# Fitting an antibody to an RNA-directed DNA polymerase

How can an antibody cover a surface where greasy side chains lie among charges of both signs? This site on an RNA-directed DNA polymerase from Pseudomonadota mixes alanine, proline and aromatic rings with arginine, lysine and glutamate. A binder must bury the nonpolar patches while offering partners to the polar groups it strips of water.

Target sequence: MRQTIRGWHLQLKCDKSLADLSAMFNPILRGWHQYYGRFYESAMSAVWRHLNDYLTRWLMRKHKRRARHKTRARQALGRLAQKFPEAFWHWRLGCVPKAG

Starting antibody Fv: VH: EVQLVESGGGLVQPGGSLRLSCAASGFTFSYSYMNWVRQAPGKGLEWVGEIRNKGRGGTTHYAESVKGRFTISRDDSKNSLYLQMNSLKTEDTAVYYCARRDYDPYSYYPRRLGLDPWGQGTTVTVSS VL: DIVMTQTPLSLSVTPGQPASISCKSSQSLLNEFGRTDLNWVLQKPGQSPQRLIYEASKRFSGVPDRFSGSGSGTDFTLKISRVEAEDVGVYYCMQNDDGYTFGQGTKLEIK

Predicted complex (target, then binder):
Amino acid sequence: MRQTIRGWHLQLKCDKSLADLSAMFNPILRGWHQYYGRFYESAMSAVWRHLNDYLTRWLMRKHKRRARHKTRARQALGRLAQKFPEAFWHWRLGCVPKAG
Amino acid sequence: EVQLVESGGGLVQPGGSLRLSCAASGFTFSYSYMNWVRQAPGKGLEWVGEIRNKGRGGTTHYAESVKGRFTISRDDSKNSLYLQMNSLKTEDTAVYYCARRDYDPYSYYPRRLGLDPWGQGTTVTVSS
Amino acid sequence: DIVMTQTPLSLSVTPGQPASISCKSSQSLLNEFGRTDLNWVLQKPGQSPQRLIYEASKRFSGVPDRFSGSGSGTDFTLKISRVEAEDVGVYYCMQNDDGYTFGQGTKLEIK
Repeated sequence: MRQTIRGWHLQLKCDKSLADLSAMFNPILRGWHQYYGRFYESAMSAVWRHLNDYLTRWLMRKHKRRARHKTRARQALGRLAQKFPEAFWHWRLGCVPKAG
Repeated sequence: EVQLVESGGGLVQPGGSLRLSCAASGFTFSYSYMNWVRQAPGKGLEWVGEIRNKGRGGTTHYAESVKGRFTISRDDSKNSLYLQMNSLKTEDTAVYYCARRDYDPYSYYPRRLGLDPWGQGTTVTVSS
Repeated sequence: DIVMTQTPLSLSVTPGQPASISCKSSQSLLNEFGRTDLNWVLQKPGQSPQRLIYEASKRFSGVPDRFSGSGSGTDFTLKISRVEAEDVGVYYCMQNDDGYTFGQGTKLEIK
């Protein structure tokens, strides 16, 4: 799962919106949770945190003003996850970036 | 079949307390975000509050009209949503609905689908 | 708080004729993902509310084609192309951008 996320190269997809990333990957995240979540809870949590780190790096590359401030990018993503838990399956379930 | 059934409504005096329940079935309640919405006699719908799932800390949000007097809680082992109403006022007289914040598990993009399903409602009357 | 204002509050329509309901929000309902957080809900007499439209213009499954939603930003419209007897009830617009707020409702009656 972590290898699969790494292979997506999210941090290089600067031409995509967050909605585009949600549409591309959310069904995969839901499927992983349905097949693995009951039996591999700690591993799934690590996968979700790993994905949030990649999403944070994606945000840093997409928005040059945040390129030097990973903490600020993570906090901005956390505020989005608070308002829009529907954007990613793992956000709805509670694994969100810290907003501040 | 997805269902929500409210109970616990009744007649209460101003300043009193009442606890409403909402029994859920037909979906994974523990993942859900749940809401209370009320409707005063002859009036429109008014949102009361939302509770998120346990993974989101069970965080609650309330309309200003009820903040500090009402408390939303849930018991995922019983598939049940609760509304504790304290310091009741005559203005709190209404039919109270529970409703689920809907999501489409097959959606390929983030969608905000509003509230579905709604329960049948339970009537609370606050009068002297 | 986002205020939702509906007009008219009451509408009496001859069967087969069109109906139009306006809803105005106190602020834009365009969300961070470029979607509009505006819903239409119908409450038929003696029933619980039921959903009709999401994202300003998208019908839920089972909602007849005669219902259409339009608008953006702060101004929205629900149209019924040919009103039928089963359409009687109170129509609410609802924002779900920041919490939930309902308009006052529009009561649709048949003449």

All structures and outcomes here are computed predictions of the interface, not measurements. Numbering is sequential along each chain, and residues without a heavy-chain or light-chain label belong to the target.

## Design 1

Heavy-chain Arg56 hydrogen-bonds to Gln82 and the Ala81 and Trp91 backbones, while heavy-chain Tyr103, Pro105 and Tyr108 meet Trp89, Arg30 and Ala23, respectively. What follows from changing heavy-chain Arg56 to Lys, Tyr103 to Glu, Pro105 to Glu and Tyr108 to Ile?

The result is a poorer predicted binder than the start, which is retained. No reliable pose emerges, though losing aromatic surface and arginine's branched hydrogen-bonding group may contribute.

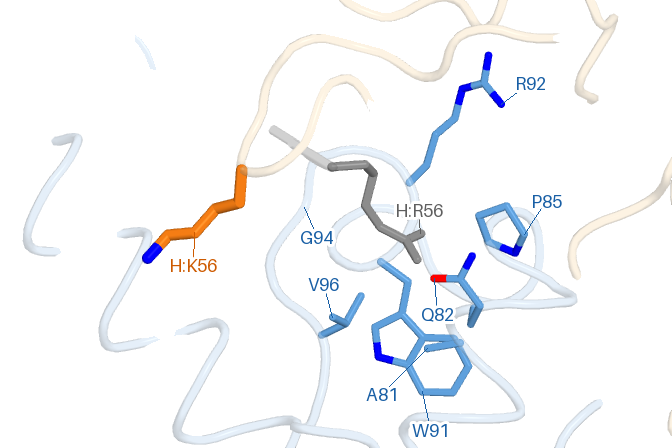
Heavy-chain Arg56 (gray) to Lys (orange) is overlaid on the earlier pose, with target Ala81, Gln82 and Trp91 in blue. These views use one predicted model apiece and draw its polar contacts as dashes; the discussion ignores those that don't recur across predictions.

## Design 2

Heavy-chain Tyr33 touches Pro85 and hydrogen-bonds to the Arg92 backbone. Light-chain Phe33 covers Leu18, Ala19, Phe84 and Ala87, while light-chain Gly34 has no steady partner. How do heavy-chain Tyr33 to Phe, light-chain Phe33 to Leu and light-chain Gly34 to Glu fare?

They give a better predicted binder, and all are carried forward. Heavy-chain Phe33 keeps Pro85 but lacks the hydrogen bond, and the heavy-chain Tyr31 backbone now bonds to Arg92. Light-chain Leu33 retains Leu18 and Phe84, while light-chain Glu34 makes no lasting contact. Smaller nonpolar groups may seat more easily, but no substitution can be credited alone.

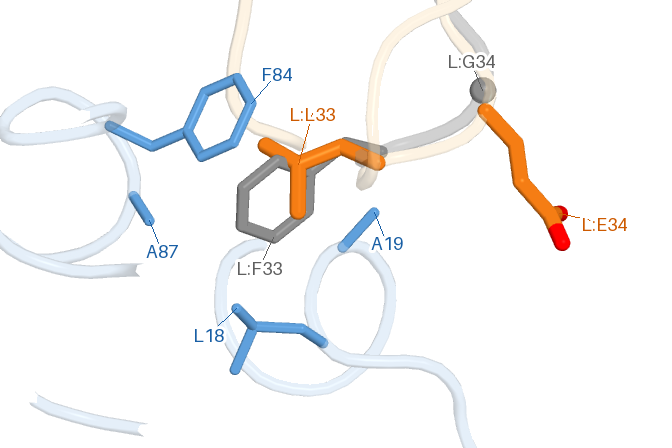
Light-chain Phe33 to Leu and Gly34 to Glu appear with target Leu18, Ala19, Phe84 and Ala87.

## Design 3

Heavy-chain Arg101 forms a salt bridge with Glu86, which heavy-chain Arg111 only grazes. Heavy-chain Tyr106 lacks a steady contact, and light-chain Asn31 rests on Phe84. What if heavy-chain Arg101 to Phe, Tyr106 to Asp and Arg111 to Asn accompany light-chain Asn31 to Trp?

This is a far poorer predicted binder than design 2. Its placement is uncertain, so lost charge near Glu86 and crowding at Phe84 are only possible explanations.

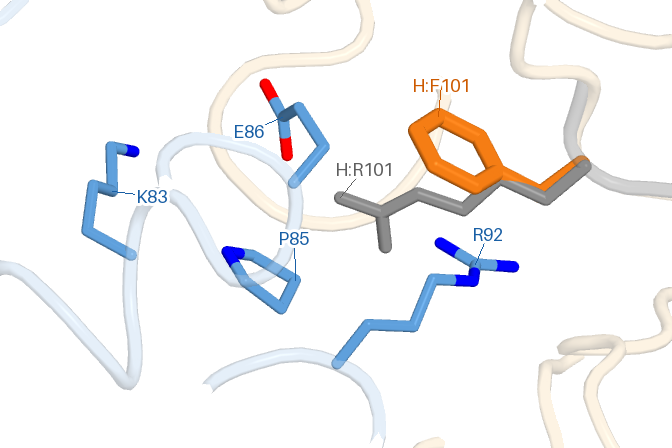
Heavy-chain Arg101 to Phe is shown near target Glu86 and Arg92.

## Design 4

Heavy-chain Arg52 and Tyr108 hydrogen-bond to the Gln82 and Ala23 backbones, heavy-chain Arg101 pairs with Glu86, and light-chain Asn31 touches Phe84. What comes of heavy-chain Arg52 to Tyr, Arg101 to Asn and Tyr108 to Ile, plus light-chain Asn31 to Arg?

A far poorer predicted binder results, without a dependable pose. Removing the arginines plausibly costs polar links that their replacements cannot reproduce.

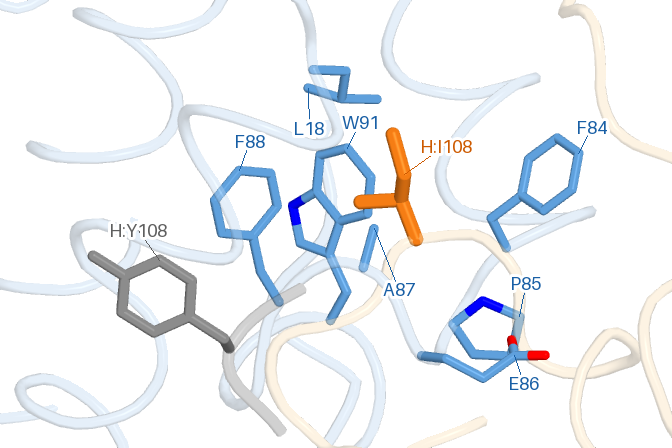
Heavy-chain Tyr108 to Ile is overlaid on the earlier pose, with target Phe84, Glu86 and Ala87 drawn.

## Design 5

Heavy-chain Tyr103 lies against Trp89 and Arg92, heavy-chain Tyr106 has no regular partner, and heavy-chain Tyr108 meets Ala23. Heavy-chain Arg112 engages the Lys83 backbone, Phe84 and Glu86. How does the antibody respond to heavy-chain Tyr103 to Lys, Tyr106 to Gln, Tyr108 to Trp and Arg112 to Val?

It becomes a poorer predicted binder. The new contacts are unresolved, but valine cannot form a salt bridge with Glu86, and lysine may repel Arg92.

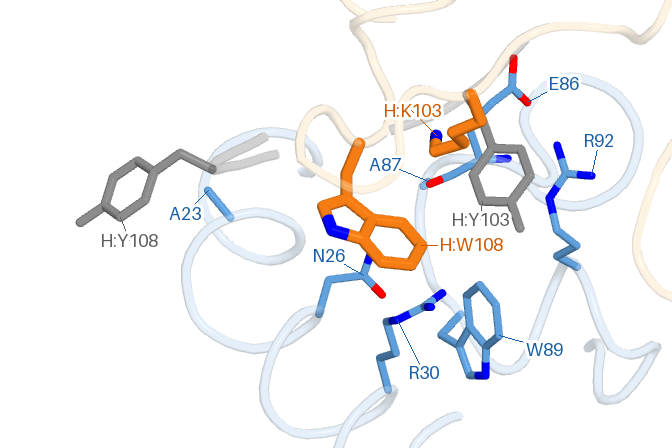
Heavy-chain Tyr108 to Trp and Tyr103 to Lys are superimposed on the earlier pose beside target Ala23, Trp89 and Arg92.

## Design 6

Heavy-chain Arg56 bonds to the Ala81 and Trp91 backbones, while heavy-chain Arg101, Pro105 and Tyr108 contact Glu86, Arg30 and Ala23, respectively. What happens with heavy-chain Arg56 to Ser, Arg101 to Tyr, Pro105 to Asp and Tyr108 to His?

Against the best design so far, this is a poorer predicted binder. It cannot be placed confidently, although serine is probably too short to reach those backbone groups.

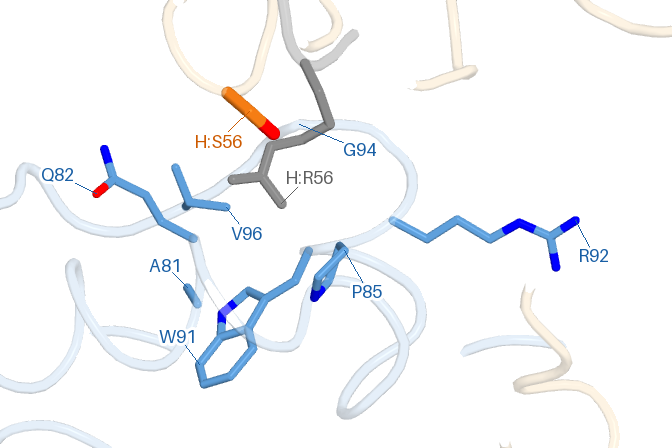
Heavy-chain Arg56 to Ser appears with target Ala81, Trp91 and Arg92.

## Design 7

Heavy-chain Gly55 brushes Leu93 and Gly94, heavy-chain Tyr106 has no persistent contact, and heavy-chain Arg112 spans Lys83, Phe84 and Glu86. What is the effect of heavy-chain Gly55 to Ser, Tyr106 to His and Arg112 to Leu?

The combination is a far poorer predicted binder, so design 2 stands. Leucine supplies neither arginine's charge nor its hydrogen bonds, a plausible cost that the uncertain pose cannot confirm.

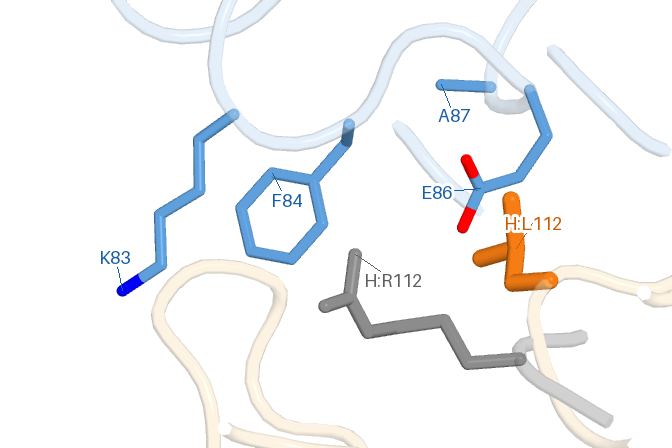
Heavy-chain Arg112 to Leu is shown with target Lys83, Phe84 and Glu86.

## Design 8

Heavy-chain Tyr108 rests against Ala23, and their backbones share a hydrogen bond. What does heavy-chain Tyr108 to Arg do alone?

Predicted binding is about the same, and the substitution is not kept. Both interactions survive, and heavy-chain Tyr109 also settles against Ala23. The backbone bond needs no particular side chain, and arginine's long stem probably stands in for the ring.

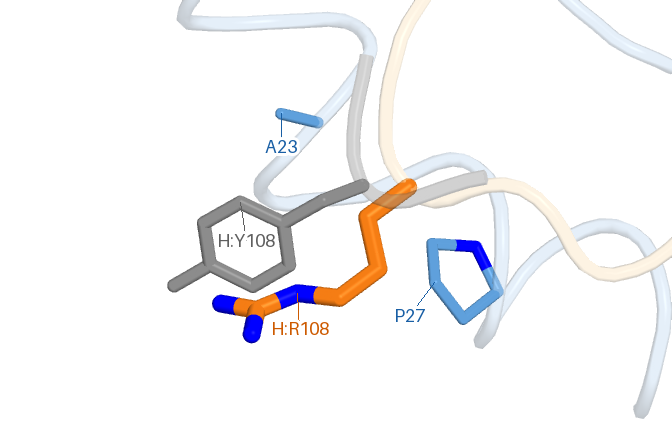
Heavy-chain Tyr108 to Arg sits beside target Ala23 and Pro27.

## Design 9

Heavy-chain Tyr109 only skims Ala19, Ser22 and Ala23 on a target helix. How does heavy-chain Tyr109 to Pro fare?

It makes a far better predicted binder and becomes the best design so far. The proline nestles against Ala19, heavy-chain Tyr103 and Pro110 gain contact with Glu86, and heavy-chain Arg52 presses against Gln82. Meanwhile, heavy-chain Tyr31 loses His33, Trp89 and Leu93. Proline restricts backbone rotation, so adjacent prolines may hold this loop, CDR-H3, in a shape that suits the site.

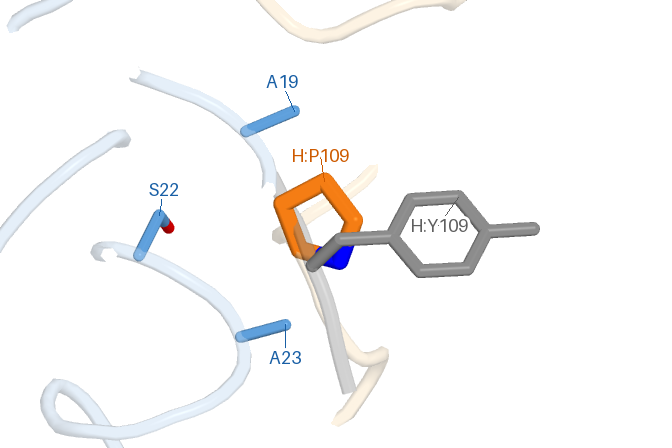
Heavy-chain Tyr109 to Pro faces target Ala19, Ser22 and Ala23.

## Design 10

The heavy-chain Tyr31 backbone bonds to Arg92, heavy-chain Arg101 now only grazes Pro85 and Glu86, and heavy-chain Tyr106 touches Arg30. Light-chain Leu33 covers Leu18, Phe84, Glu86 and Ala87. What follows from heavy-chain Tyr31 to Trp, Arg101 to Asn and Tyr106 to His, with light-chain Leu33 to Ser?

Compared with design 9, this is a far poorer predicted binder. No trustworthy pose is available, but small, polar serine may leave the nonpolar patch poorly covered.

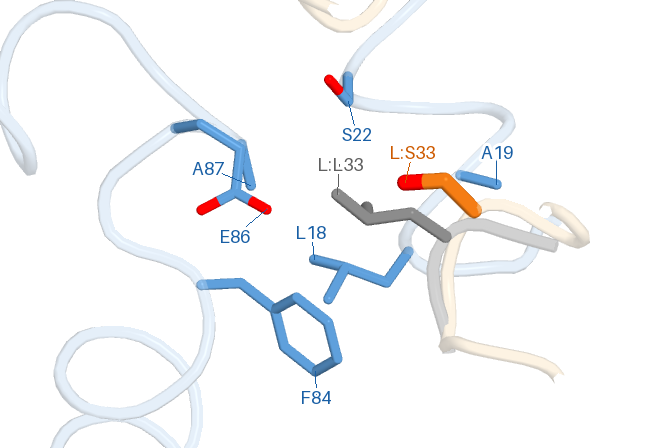
Light-chain Leu33 to Ser is overlaid on the earlier pose near target Leu18, Phe84 and Ala87.

## Design 11

Heavy-chain Gly58 has no steady partner, heavy-chain Tyr108 touches Ala23 and Pro27, and light-chain Asp97 forms a salt bridge with Lys83. What if heavy-chain Gly58 to Tyr and Tyr108 to Arg join light-chain Asp97 to Tyr?

The result is a comparable predicted binder, and design 9 stays. Heavy-chain Tyr58 finds no lasting contact, while heavy-chain Arg108 preserves the helix packing. Light-chain Tyr97 lies against Lys83 and hydrogen-bonds to it, perhaps offsetting the lost salt bridge. Heavy-chain Arg101 also pairs with Glu86 again, though close to the like charge of Arg92.

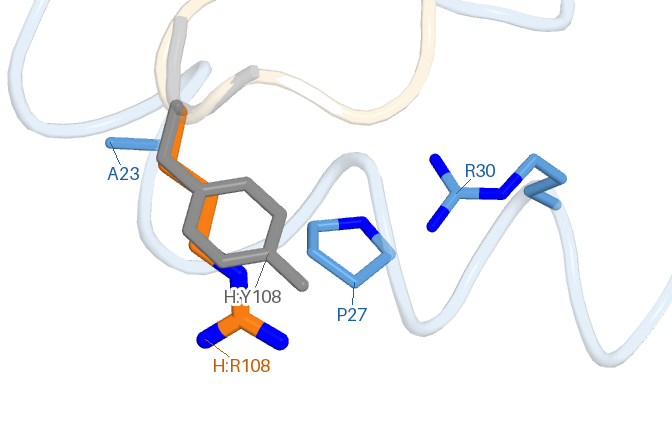
Heavy-chain Tyr108 to Arg appears with target Ala23, Pro27 and Arg30.

## Design 12

Heavy-chain Phe33 contacts Pro85 and Arg92, and heavy-chain Tyr106 meets Arg30. Light-chain Asn31 and Asp97 engage Phe84 and Lys83, respectively. What comes of heavy-chain Phe33 to Val and Tyr106 to Trp, with light-chain Asn31 to Phe and Asp97 to Trp?

Together they yield a far poorer predicted binder with no settled pose. The new rings may crowd the interface while valine leaves a gap.

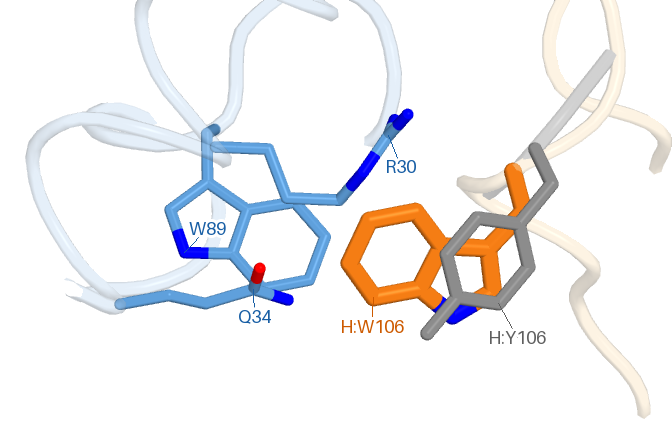
Heavy-chain Tyr106 to Trp is superimposed on the earlier pose near target Arg30, Gln34 and Trp89.

## Design 13

The ring of heavy-chain Phe33 lies against Pro85 and Arg92. What does heavy-chain Phe33 to Val do by itself?

This substitution alone produces a far poorer predicted binder. Valine makes no steady target contact, heavy-chain Tyr31 loses its hydrogen bond to Arg92, and heavy-chain Arg56 loses those to Gln82 and Trp91. Gains elsewhere, including a salt bridge from heavy-chain Arg101 to Glu86, do not compensate. The ring's reach probably helps seat the neighboring groups, and its loss could account for design 12 too.

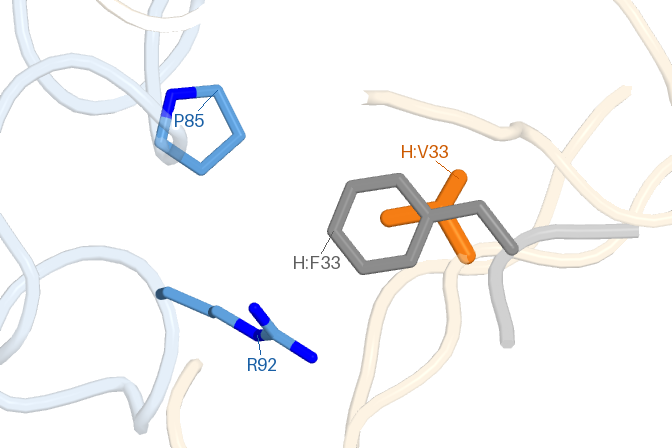
Heavy-chain Phe33 to Val is shown with target Pro85 and Arg92.

## Design 14

Heavy-chain Pro105 touches Trp89 and bonds through its backbone to Arg30, which heavy-chain Tyr106 also contacts. Heavy-chain Tyr108 meets Ala23 and Pro27, while light-chain Asp37 has no steady target partner. How do heavy-chain Pro105 to Tyr, Tyr106 to Asp and Tyr108 to Arg fare with light-chain Asp37 to Ala?

They make a better predicted binder, and all are kept. Heavy-chain Tyr105 retains the backbone bond, fits against Arg30, Glu86 and Trp89, and hydrogen-bonds to Arg92. Heavy-chain Asp106 forms a salt bridge with Arg30. Heavy-chain Arg108 preserves the helix contacts, and light-chain Ala37 remains unengaged. The new interactions with the target's arginines are the likeliest explanation, although their contributions are not isolated.

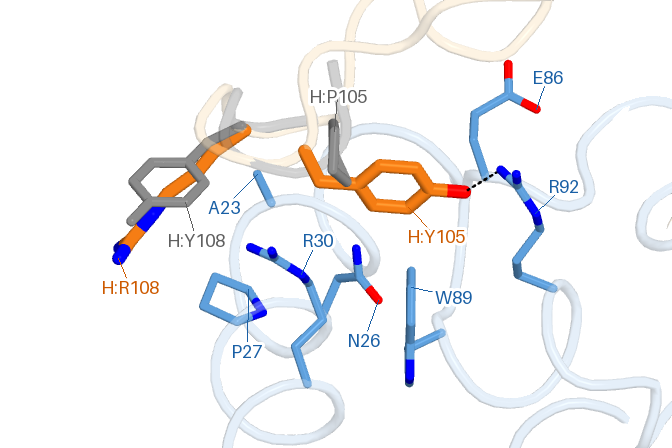
Heavy-chain Pro105 to Tyr and Tyr108 to Arg appear among target Ala23, Arg30, Trp89 and Arg92.

## Design 15

Heavy-chain Tyr31 bonds to Arg92, heavy-chain Tyr103 lies against Glu86 and Arg92, and heavy-chain Arg108 spans Ala23 and Pro27. Light-chain Leu33 covers the patch around Leu18 and Phe84. What happens with heavy-chain Tyr31 to His, Tyr103 to Asn and Arg108 to Ala, plus light-chain Leu33 to Phe?

This is a far poorer predicted binder than design 14. Heavy-chain His31 and Asn103 merely brush the target, heavy-chain Ala108 misses Pro27, and heavy-chain Phe33 loses Arg92. Light-chain Phe33 keeps most of its patch, but light-chain Glu34 loses contacts it had acquired with Ser17 and Ala19. Thinner packing around Arg92 probably contributes.

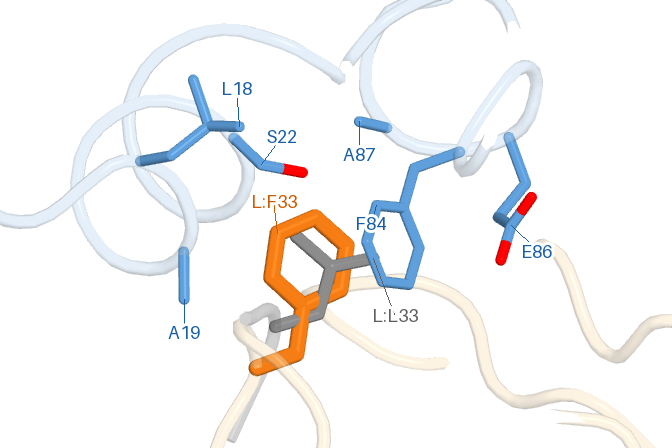
Light-chain Leu33 to Phe faces target Leu18, Ala19, Phe84 and Ala87.

## What this target wants from a binder

Design 14 is the best overall, a far better predicted binder than the start, with a confidently modelled interface. It combines the substitutions of designs 2, 9 and 14.

Final sequence: VH: EVQLVESGGGLVQPGGSLRLSCAASGFTFSYSFMNWVRQAPGKGLEWVGEIRNKGRGGTTHYAESVKGRFTISRDDSKNSLYLQMNSLKTEDTAVYYCARRDYDYDSRPPRRLGLDPWGQGTTVTVSS VL: DIVMTQTPLSLSVTPGQPASISCKSSQSLLNELERTALNWVLQKPGQSPQRLIYEASKRFSGVPDRFSGSGSGTDFTLKISRVEAEDVGVYYCMQNDDGYTFGQGTKLEIK

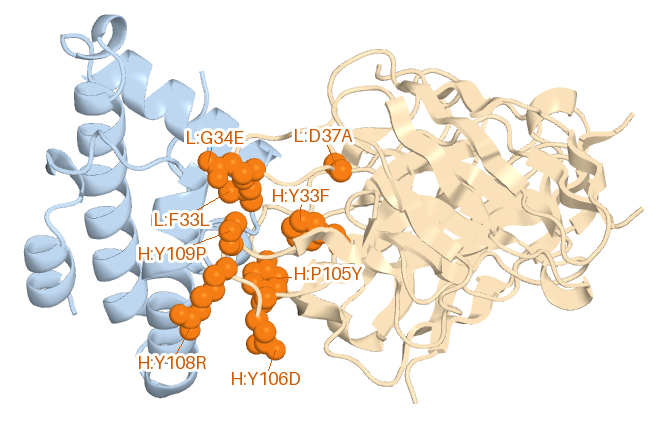
The final complex shows the target in pale blue and the antibody in pale orange, with changed side chains as orange spheres.

The clearest predicted preferences are an aromatic ring at heavy-chain 33, reaching Pro85 and Arg92, and proline at heavy-chain 109, against Ala19. With evidence only from combined substitutions, the predictions also favor heavy-chain Tyr103 and Tyr105 around Glu86 and Arg92, heavy-chain Asp106 opposite Arg30, and light-chain Leu33 over Leu18 and Phe84.

The favored polar network uses the long reach of heavy-chain Arg52, Arg56 and Arg112 to bond to the target backbone, with the last also pairing with Glu86. Acidic light-chain Glu32 and Asp97 meet Lys83. Heavy-chain 108 accepts either tyrosine or arginine.

The predictions argue against shrinking heavy-chain Phe33 to Val and, more tentatively, against replacing those backbone-binding arginines, removing the heavy-chain Tyr103 ring, or making light-chain 33 small and polar.